Shaping a minibinder for a bacterial AAA family ATPase

The target is a bacterial AAA family ATPase, or possibly one domain of it.

Target sequence: MQHYFILTGAMGSGKSTLCTELEKLHIPVIHEPARQILAEQRSFGGRGVPEIDPQHFTDLMLSRAIYHYREHAQVTHPILFDRGIADMIGYADLFGLDLQVYQQAAERYPYHATVFVTPDWPEIYTTDDERKMTYLQAKAFGDKLREIYIELGYSLYELPKTSASHRAQFIISFLQKQ

The starting binder has 68 residues and three helices: DERERIRERRQELYRQFVDQNGLDPDRQLTAEEREAYYQFLDDVAKENNDPPAYSLLQFLQFLDDYDD

Predicted starting complex, target first:
């Protein structure tokens, strides 16, 4: 889908703030499904949460992501997806699940070939020992996502280590050249 | 195989926490119980140098405290 653009990257890498800036600049953003699914399952005591049934949680996320992908199919202007269907491969890997269904789904629902990636930015994670550990684990997840998107044939566009507003301008400049 | 070993270790950790605290394994944890579970994972991760516990803890904390 040539008007669907992925934004991906490590957890805690400034994606949410960047998405807020893009929305202020009138770029439609489809928000990532994990928090929505988690909030729903926690609200009614569902078992589809990572600590109980990570397979179920991941499948709920995949189903929600596919719904959003199909819901916007008739749109002709750029839409930014805060994580793509291929990010579910990353979650499945993190949870130790079989990857095959998520790999097949990612191939069936392609996005624009350019993927925006939030940079590795250690200063965001602070300097205490717990936050240094958090940074290394977040970086590992981001590195896995980069590998996943490269293996699927996408081109990575690494965003600069600048303000969320400046990073949003880089994305808009890219979209205007399309 | 490696992915299966990680999944099995994490399920074992969750089971240990539930059993140690006399909790129902089929019920979702309350907010307070989840905080205690995160502390349990942190203790295991640091004391035993347990990579499956480290990565799970980070992911769960990120989902609960997401402020990118």
């Amino acid at each position: 889908m040539q008007h669907y653009f992925i934004l991906t990257g490590a957890m805690g890498s400034g994606k949410s703030t960047l998405c807020t800036e893009l929305e202020k600049l009138h770029i439609p953003v489809i928000h990532e499904p994990a928090r929505q699914i988690l909030a729903e399952q926690r609200s009614f005591g569902g078992r589809g949460v990572p600590e109980i049934d990570p397979q179920h949680f991941t499948d709920l996320m995949l189903s929600r992501a596919i719904y959003h992908y199909r819901e916007h199919a008739q749109v002709t202007h750029p839409i930014l997806f805060d994580r793509g269907i291929a990010d579910m491969i990353g979650y499945a890997d993190l949870f130790g699940l079989d990857l095959q269904v998520y790999q097949q789904a990612a191939e069936r629902y392609p996005y624009h070939a350019t993927v925006f990636v939030t940079p590795d930015w250690p200063e965001i994670y602070t300097t205490d020992d717990e936050r240094k550990m958090t940074y290394l684990q977040a970086k590992a997840f981001g590195d896995k996502l980069r590998e996943i998107y490269i293996e699927l044939g996408y081109s990575l566009y690494e965003l600069p280590k600048t303000s969320a507003s400046h990073r949003a301008q880089f994305i808009i400049s890219f979209l205007q050249k399309q | 195989d490696e992915r299966e070993r990680i999944r099995e270790r994490r399920q074992e950790l969750y089971r240990q926490f539930v059993d140690q605290n006399g909790l129902d394994p089929d019920r979702q944890l309350t907010a307070e119980e989840r905080e205690a579970y995160y502390q349990f994972l942190d203790d295991v991760a640091k004391e035993n140098n347990d990579p499956p516990a480290y990565s799970l803890l980070q992911f769960l904390q990120f989902l609960d405290d997401y402020d990118d």

The site combines a nonpolar patch around the target's Pro50, Phe57, Tyr91, Leu94 and Phe95 with a more polar stretch from Gln41 to Arg47, and extends to Met11, Thr134 and Gln137. All structures and binding effects here are computed, not measured, and may be mistaken. Mutated residues always belong to the binder, and the residues they contact belong to the target. Each design is made from the running best and compared with it.

Should Gln28 to His with Leu63 to Phe go forward to affinity maturation? Gln28, in a loop, hydrogen-bonds to Arg42 and the backbones of Gln41 and Gly46, while Leu63, in the third helix, rests against Leu38 and Phe57. No; the pair is predicted to undermine binding. Phe63 reaches Met11, Ala34 and Tyr91, but His28 keeps only the Gly46 hydrogen bond, which may explain the loss.

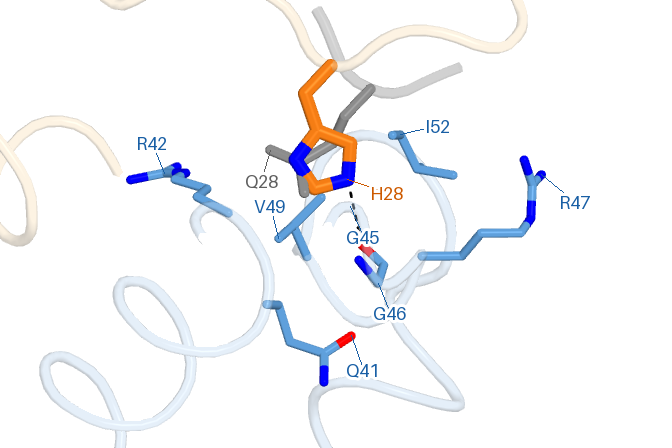
Gln28 to His near the target's Gln41, Arg42 and Gly46, with the old side chain gray, the new one orange and target residues blue. Here and below, any dashes link polar atoms that lie close in one sampled model; a bond that most other predictions lack is treated as absent in the text.

Do Arg10 to Gln and Ser55 to Ala push affinity up or down? Arg10, in the first helix, hydrogen-bonds to the Leu94 backbone, and Ser55 only grazes Leu94 and Gln137. Far down, by prediction. The binder can no longer be placed reliably, perhaps because the shorter glutamine cannot replace arginine's bond, though either mutation could be responsible.

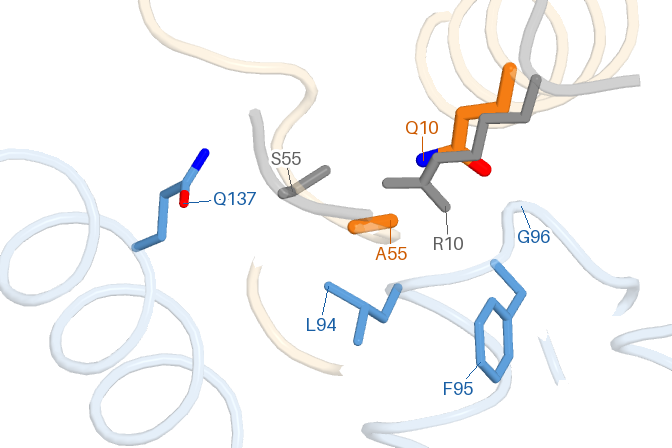
Arg10 to Gln and Ser55 to Ala, with the target's Leu94, Phe95 and Gln137.

Arg7 to His with Gln28 to Lys: keep or toss? Arg7 hydrogen-bonds to the Gly96 backbone, and Gln28 holds Gln41, Arg42 and Gly46. Toss; modelled binding worsens greatly. No dependable binding position emerges. Histidine lacks arginine's reach, and lysine would bring positive charge near Arg42, so both are plausible causes.

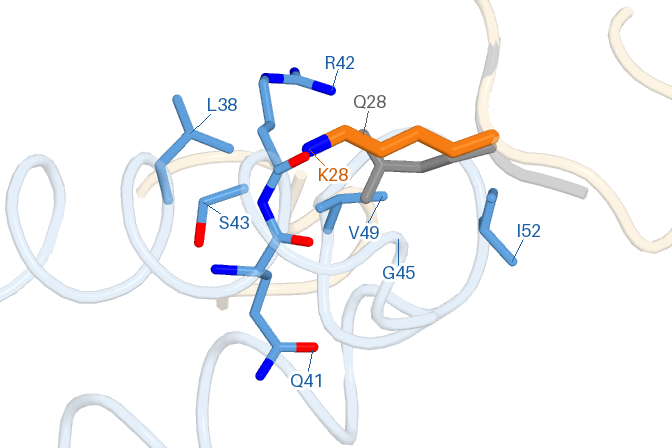
Gln28 to Lys, laid onto the earlier design's pose, near the target's Gln41 and Arg42.

Do Tyr54 to Gln and Phe62 to Tyr bring stronger binding? In the third helix, Tyr54 leans on Met133 and Phe62 on Met11. Yes, stronger binding is predicted, and this becomes the running best. Gln54 meets Gln137, while Tyr62 keeps Met11, lies against Arg35 and hydrogen-bonds to Glu32. A hydroxyl plausibly suits those charged neighbors, but the mutations share the credit.

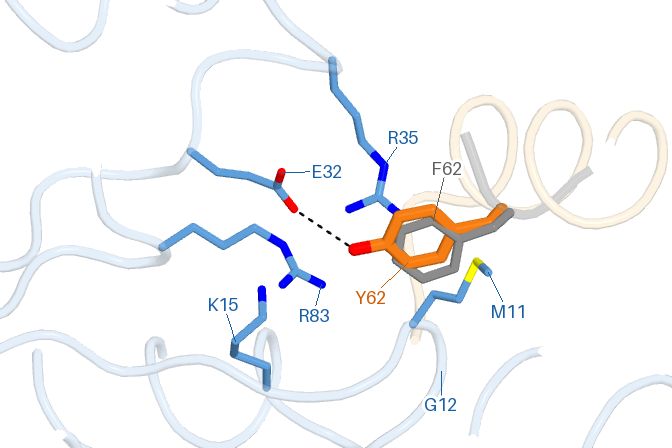
Phe62 to Tyr among the target's Met11, Glu32 and Arg35.

Should Arg7 to Ile with Ser55 to Ile advance? Arg7 bonds to the Gly96 backbone, and Ser55 just brushes Gln137. No; they are expected to undermine binding severely. Ile55 settles against Gln137 and Ile7 still touches Gly96, but its hydrocarbon side chain cannot hydrogen-bond, a likely cost.

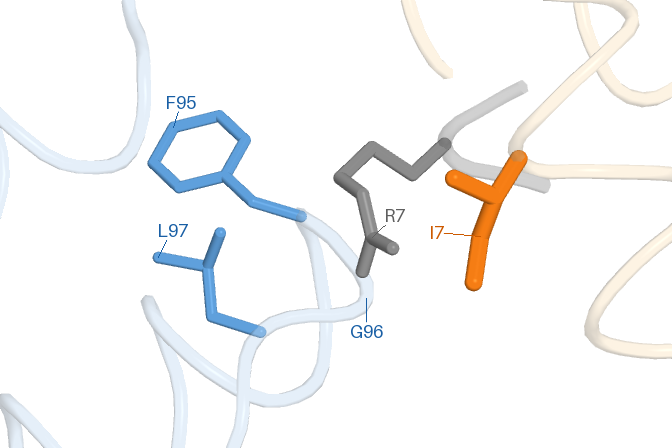
Arg7 to Ile beside the target's Phe95, Gly96 and Leu97.

Which way do Gln28 to Thr and Leu63 to Phe move affinity? Gln28 bonds to the Gln41 and Gly46 backbones, and Leu63 touches Leu38 and Phe57. Down, in the prediction. Phe63 finds Ala34 and Tyr91, but Thr28 makes neither backbone bond, probably because it is too short.

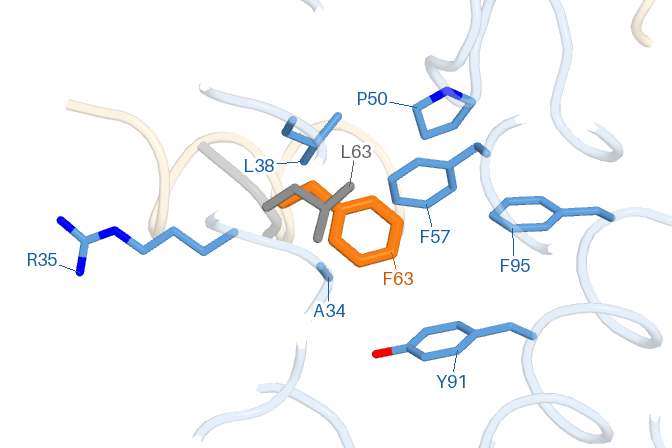
Leu63 to Phe among the target's Ala34, Leu38, Phe57 and Tyr91.

Keep or toss Gln28 to Phe with Tyr38 to His? Gln28 supplies its backbone bonds, while Tyr38, in the second helix, has only a glancing contact with Arg42. Toss; predicted binding is much worse. The placement becomes uncertain, leaving no contacts to interpret, though a phenyl ring cannot reproduce an amide's hydrogen bonds.

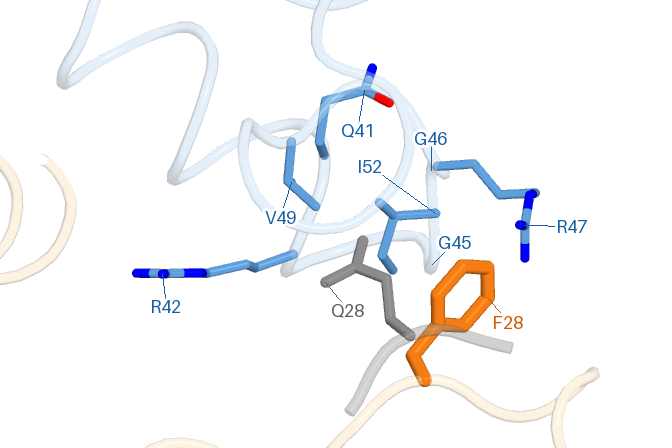
Gln28 to Phe near the target's Gln41, Arg42 and Gly46.

Does Gln54 to Asn with Phe59 to Ile outdo the running best? Gln54 touches Gln137, and Phe59 sits among Pro50, Phe57, Tyr91, Leu94 and Phe95. No; computed binding is about equal, and the running best stays. Asn54 hardly reaches Met133, and Ile59 retains only Leu94 and Phe95. Nonpolar contact with those two may be enough here.

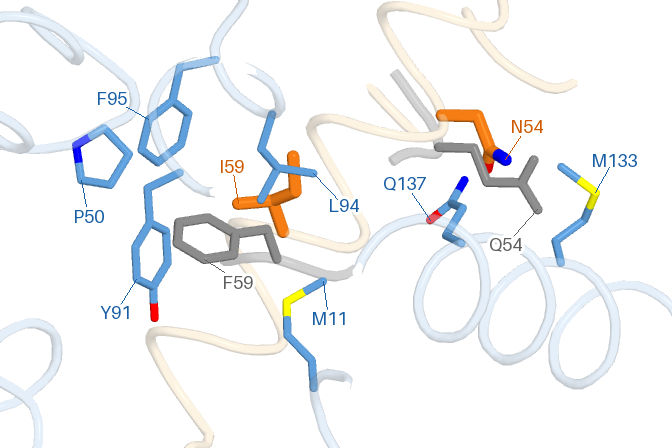
Phe59 to Ile and Gln54 to Asn, with the target's Leu94, Phe95, Met133 and Gln137.

Should Gln28 to Glu and Asp68 to Trp enter the next round? Gln28 bonds to Gln41 and Gly46, and the terminal Asp68 touches Gly12 and hydrogen-bonds to Ser16. No; predicted binding suffers badly. Trp68 holds Ser16 only through its backbone. Glu28 loses its backbone bonds and sits near the like-charged Glu51, and the binder's Arg3 and Asp26 lose their salt bridges. Several losses probably add up.

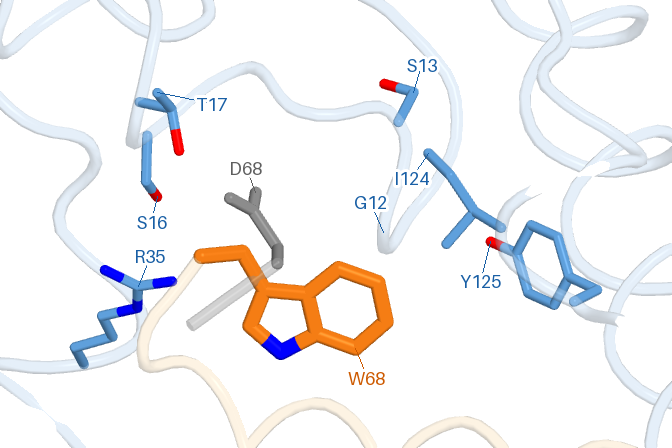
Asp68 to Trp near the target's Gly12, Ser13 and Ser16.

Do Gln58 to Phe and Leu63 to Phe raise or lower affinity? Gln58, in the third helix, hydrogen-bonds to the Thr134 backbone, and Leu63 contacts Leu38 and Phe57. They raise it, by prediction, giving a new running best. Phe58 covers Met11, Thr134, Gln137 and Ala138, while Phe63 nestles among Ala34, Pro50, Phe57, Tyr91 and Phe95. Both rings probably bury more nonpolar surface. The earlier designs with Phe63 also replaced Gln28, which may have masked a benefit.

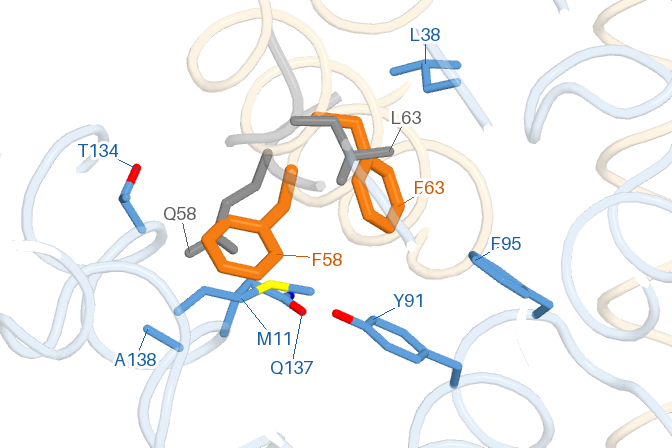
Leu63 to Phe and Gln58 to Phe, with the target's Met11, Tyr91, Phe95 and Thr134.

Arg27 to Glu with Gln28 to His: keep or toss? The loop residue Arg27 skims Ile52, and Gln28 now bonds to Gln41, Arg42 and Gly46. Toss; modelled binding falls sharply. Glu27 stays marginal, and His28 again keeps only the Gly46 bond, suggesting that a ring cannot match the flexible amide. The charge reversal may contribute too.

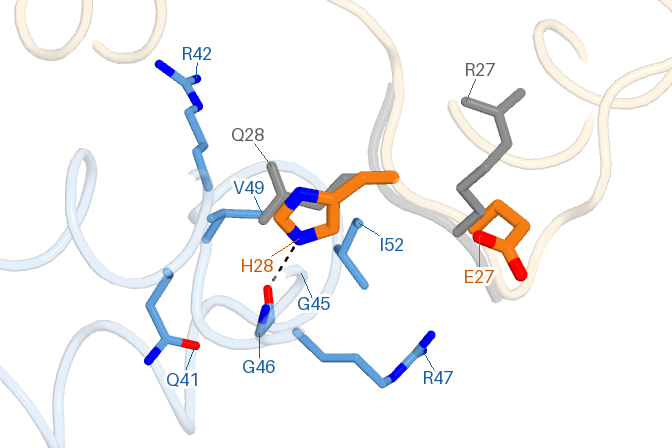
Gln28 to His and Arg27 to Glu, near the target's Arg42, Gly46 and Ile52.

Do Gln28 to Glu and Phe59 to Ile strengthen binding? Gln28 has its hydrogen-bond network, and Phe59 touches Pro50, Leu94 and Phe95. No, binding is predicted to weaken. Ile59 lets go of Pro50. Glu28 forms a salt bridge with Arg42 but loses the backbone bonds and lies near Glu51. Since Ile59 was tolerated earlier, glutamate, which cannot donate hydrogen bonds, is the likelier cause.

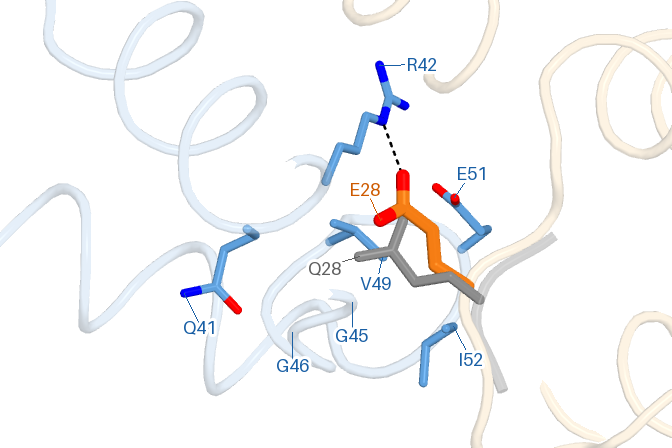
Gln28 to Glu among the target's Arg42, Gly46 and Glu51.

Should Ser55 to Ala and Phe63 to Leu be carried forward? Ser55 grazes Gln137, and Phe63 fills the nonpolar patch. No; they seem to undermine modelled binding. Ala55 remains peripheral, while Leu63 returns to Leu38 and Phe57, giving up Ala34, Pro50, Tyr91 and Phe95. This supports the larger ring, although the alanine is not tested separately.

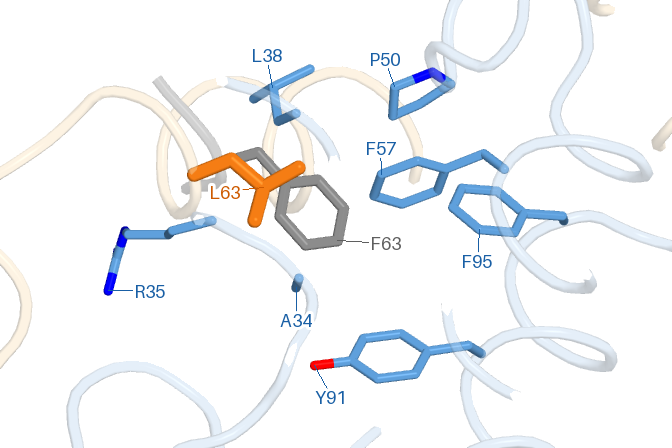
Phe63 to Leu among the target's Leu38, Phe57, Tyr91 and Phe95.

Is affinity higher or lower with Tyr37 to Ile and Phe58 to Met? Tyr37, in the second helix, brushes Glu51, and Phe58 spans Met11, Thr134, Gln137 and Ala138. Much lower, as computed. Ile37 has no lasting contact, and Met58 keeps only Gln137. A thin, flexible chain probably covers this surface less well than a flat ring.

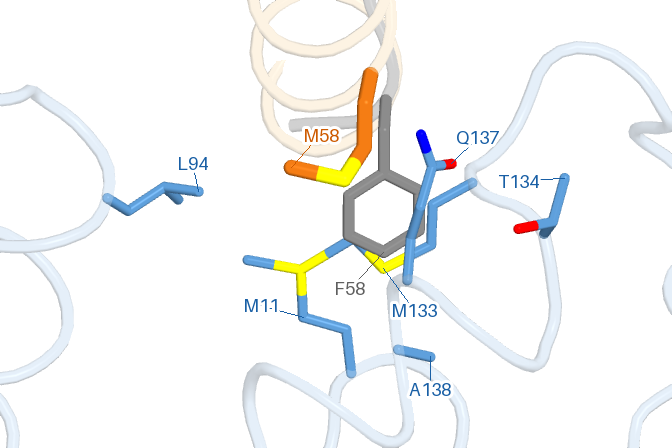
Phe58 to Met near the target's Met11, Thr134, Gln137 and Ala138.

Keep or toss Arg34 to Lys with Phe63 to Tyr? Arg34, in the second helix, lies against the like-charged Arg42, and Phe63 occupies the nonpolar patch. Toss; a large loss of binding is predicted. Lys34 keeps the repulsion without the close contact. Tyr63 hydrogen-bonds to Glu32 and Tyr91 but leaves Pro50, Phe57 and Phe95, suggesting that its hydroxyl draws the ring out of the patch.

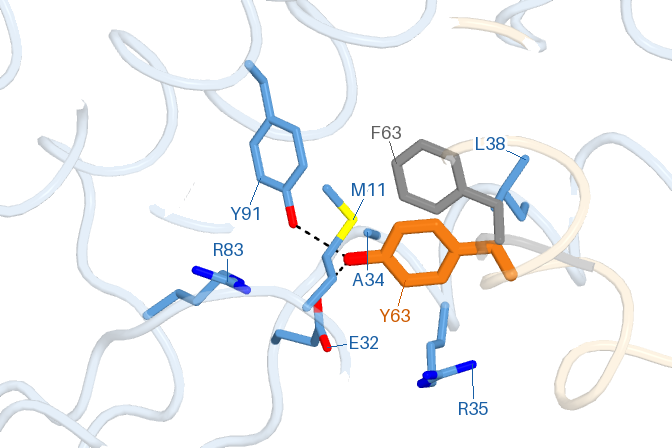
Phe63 to Tyr among the target's Glu32, Ala34 and Tyr91.

Do Gln54 to Glu and Phe59 to Tyr give tighter binding? Gln54 lightly touches Met133 and Gln137, and Phe59 rests on Pro50, Leu94 and Phe95. No, predicted binding weakens greatly. Glu54 makes no stable contact, and Tyr59 trades Pro50 and Phe95 for Met11 and Gln137. Isoleucine kept Phe95, so polarity may matter more than size here, though the new charge at 54 could also hurt.

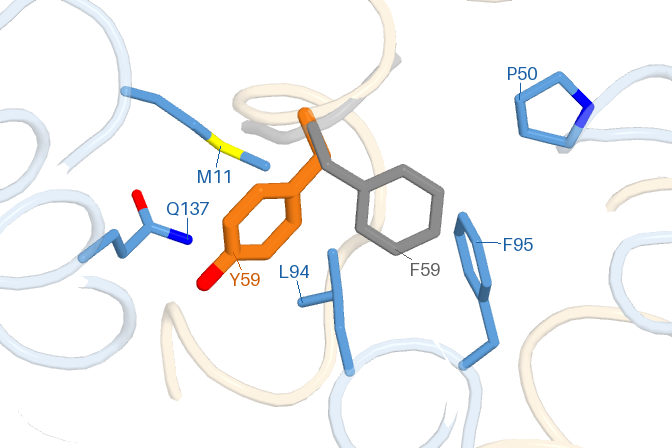
Phe59 to Tyr near the target's Met11, Leu94, Phe95 and Gln137.

Should Arg27 to Glu with Gln54 to Tyr advance? Arg27 is at the fringe of Ile52, and Gln54 at that of Met133 and Gln137. No; they are expected to undermine binding substantially. Glu27 still skims Ile52, and Tyr54 finds no steady partner. Elsewhere the binder's Phe63 loses Phe95, but the contacts do not explain so large a drop.

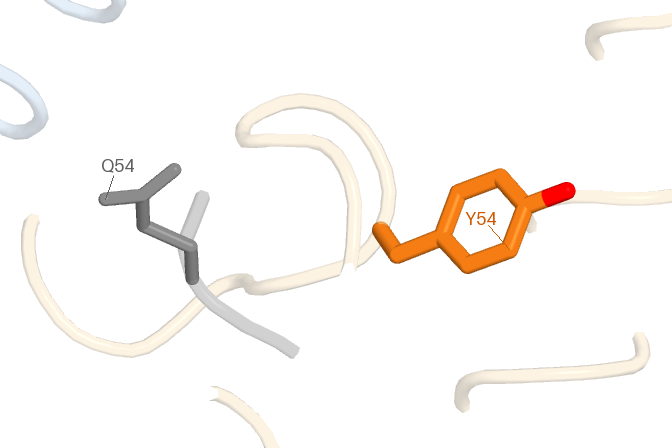
Gln54 to Tyr, with the old binder laid onto the new pose and no target residue close enough to draw.

The best design overall carries Tyr54 to Gln, Gln58 to Phe, Phe62 to Tyr and Leu63 to Phe. It is predicted to bind far better than the start, with a confidently modelled interface.

Final sequence: DERERIRERRQELYRQFVDQNGLDPDRQLTAEEREAYYQFLDDVAKENNDPPAQSLLFFLQYFDDYDD

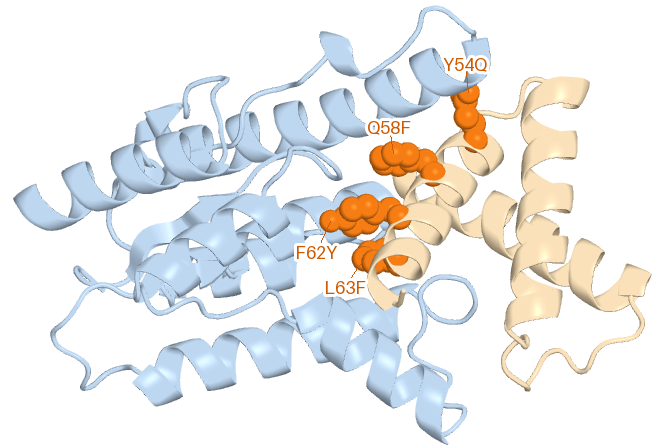
The final complex, with the target pale blue, the binder pale orange and side chains that differ from the start as orange spheres.

The predictions favor a nonpolar face on the binder's third helix: Phe63 against the target's Phe57, Tyr91 and Phe95, Phe58 across Met11 and Thr134 to Ala138, and phenylalanine, or possibly isoleucine, at 59 against Leu94 and Phe95. At the edges they favor Tyr62 beside Met11 and a neutral amide at 54.

They also favor keeping the binder's polar anchors. Every design replacing Gln28, whose amide bonds to the target's Gln41, Arg42 and Gly46, has weaker predicted binding, as do those replacing Arg7 or Arg10, which reach the Gly96 and Leu94 backbones. The binder's Arg3, Asp26, Lys46 and Asp64 add salt bridges to Asp93, Arg47, Glu130 and Arg42, respectively. The predictions discourage hydroxyls at 59 and 63, slimmer side chains at 58 and 63, and glutamate at 27, 28 or 54. Because mutations always come in pairs, each single-position preference remains an inference.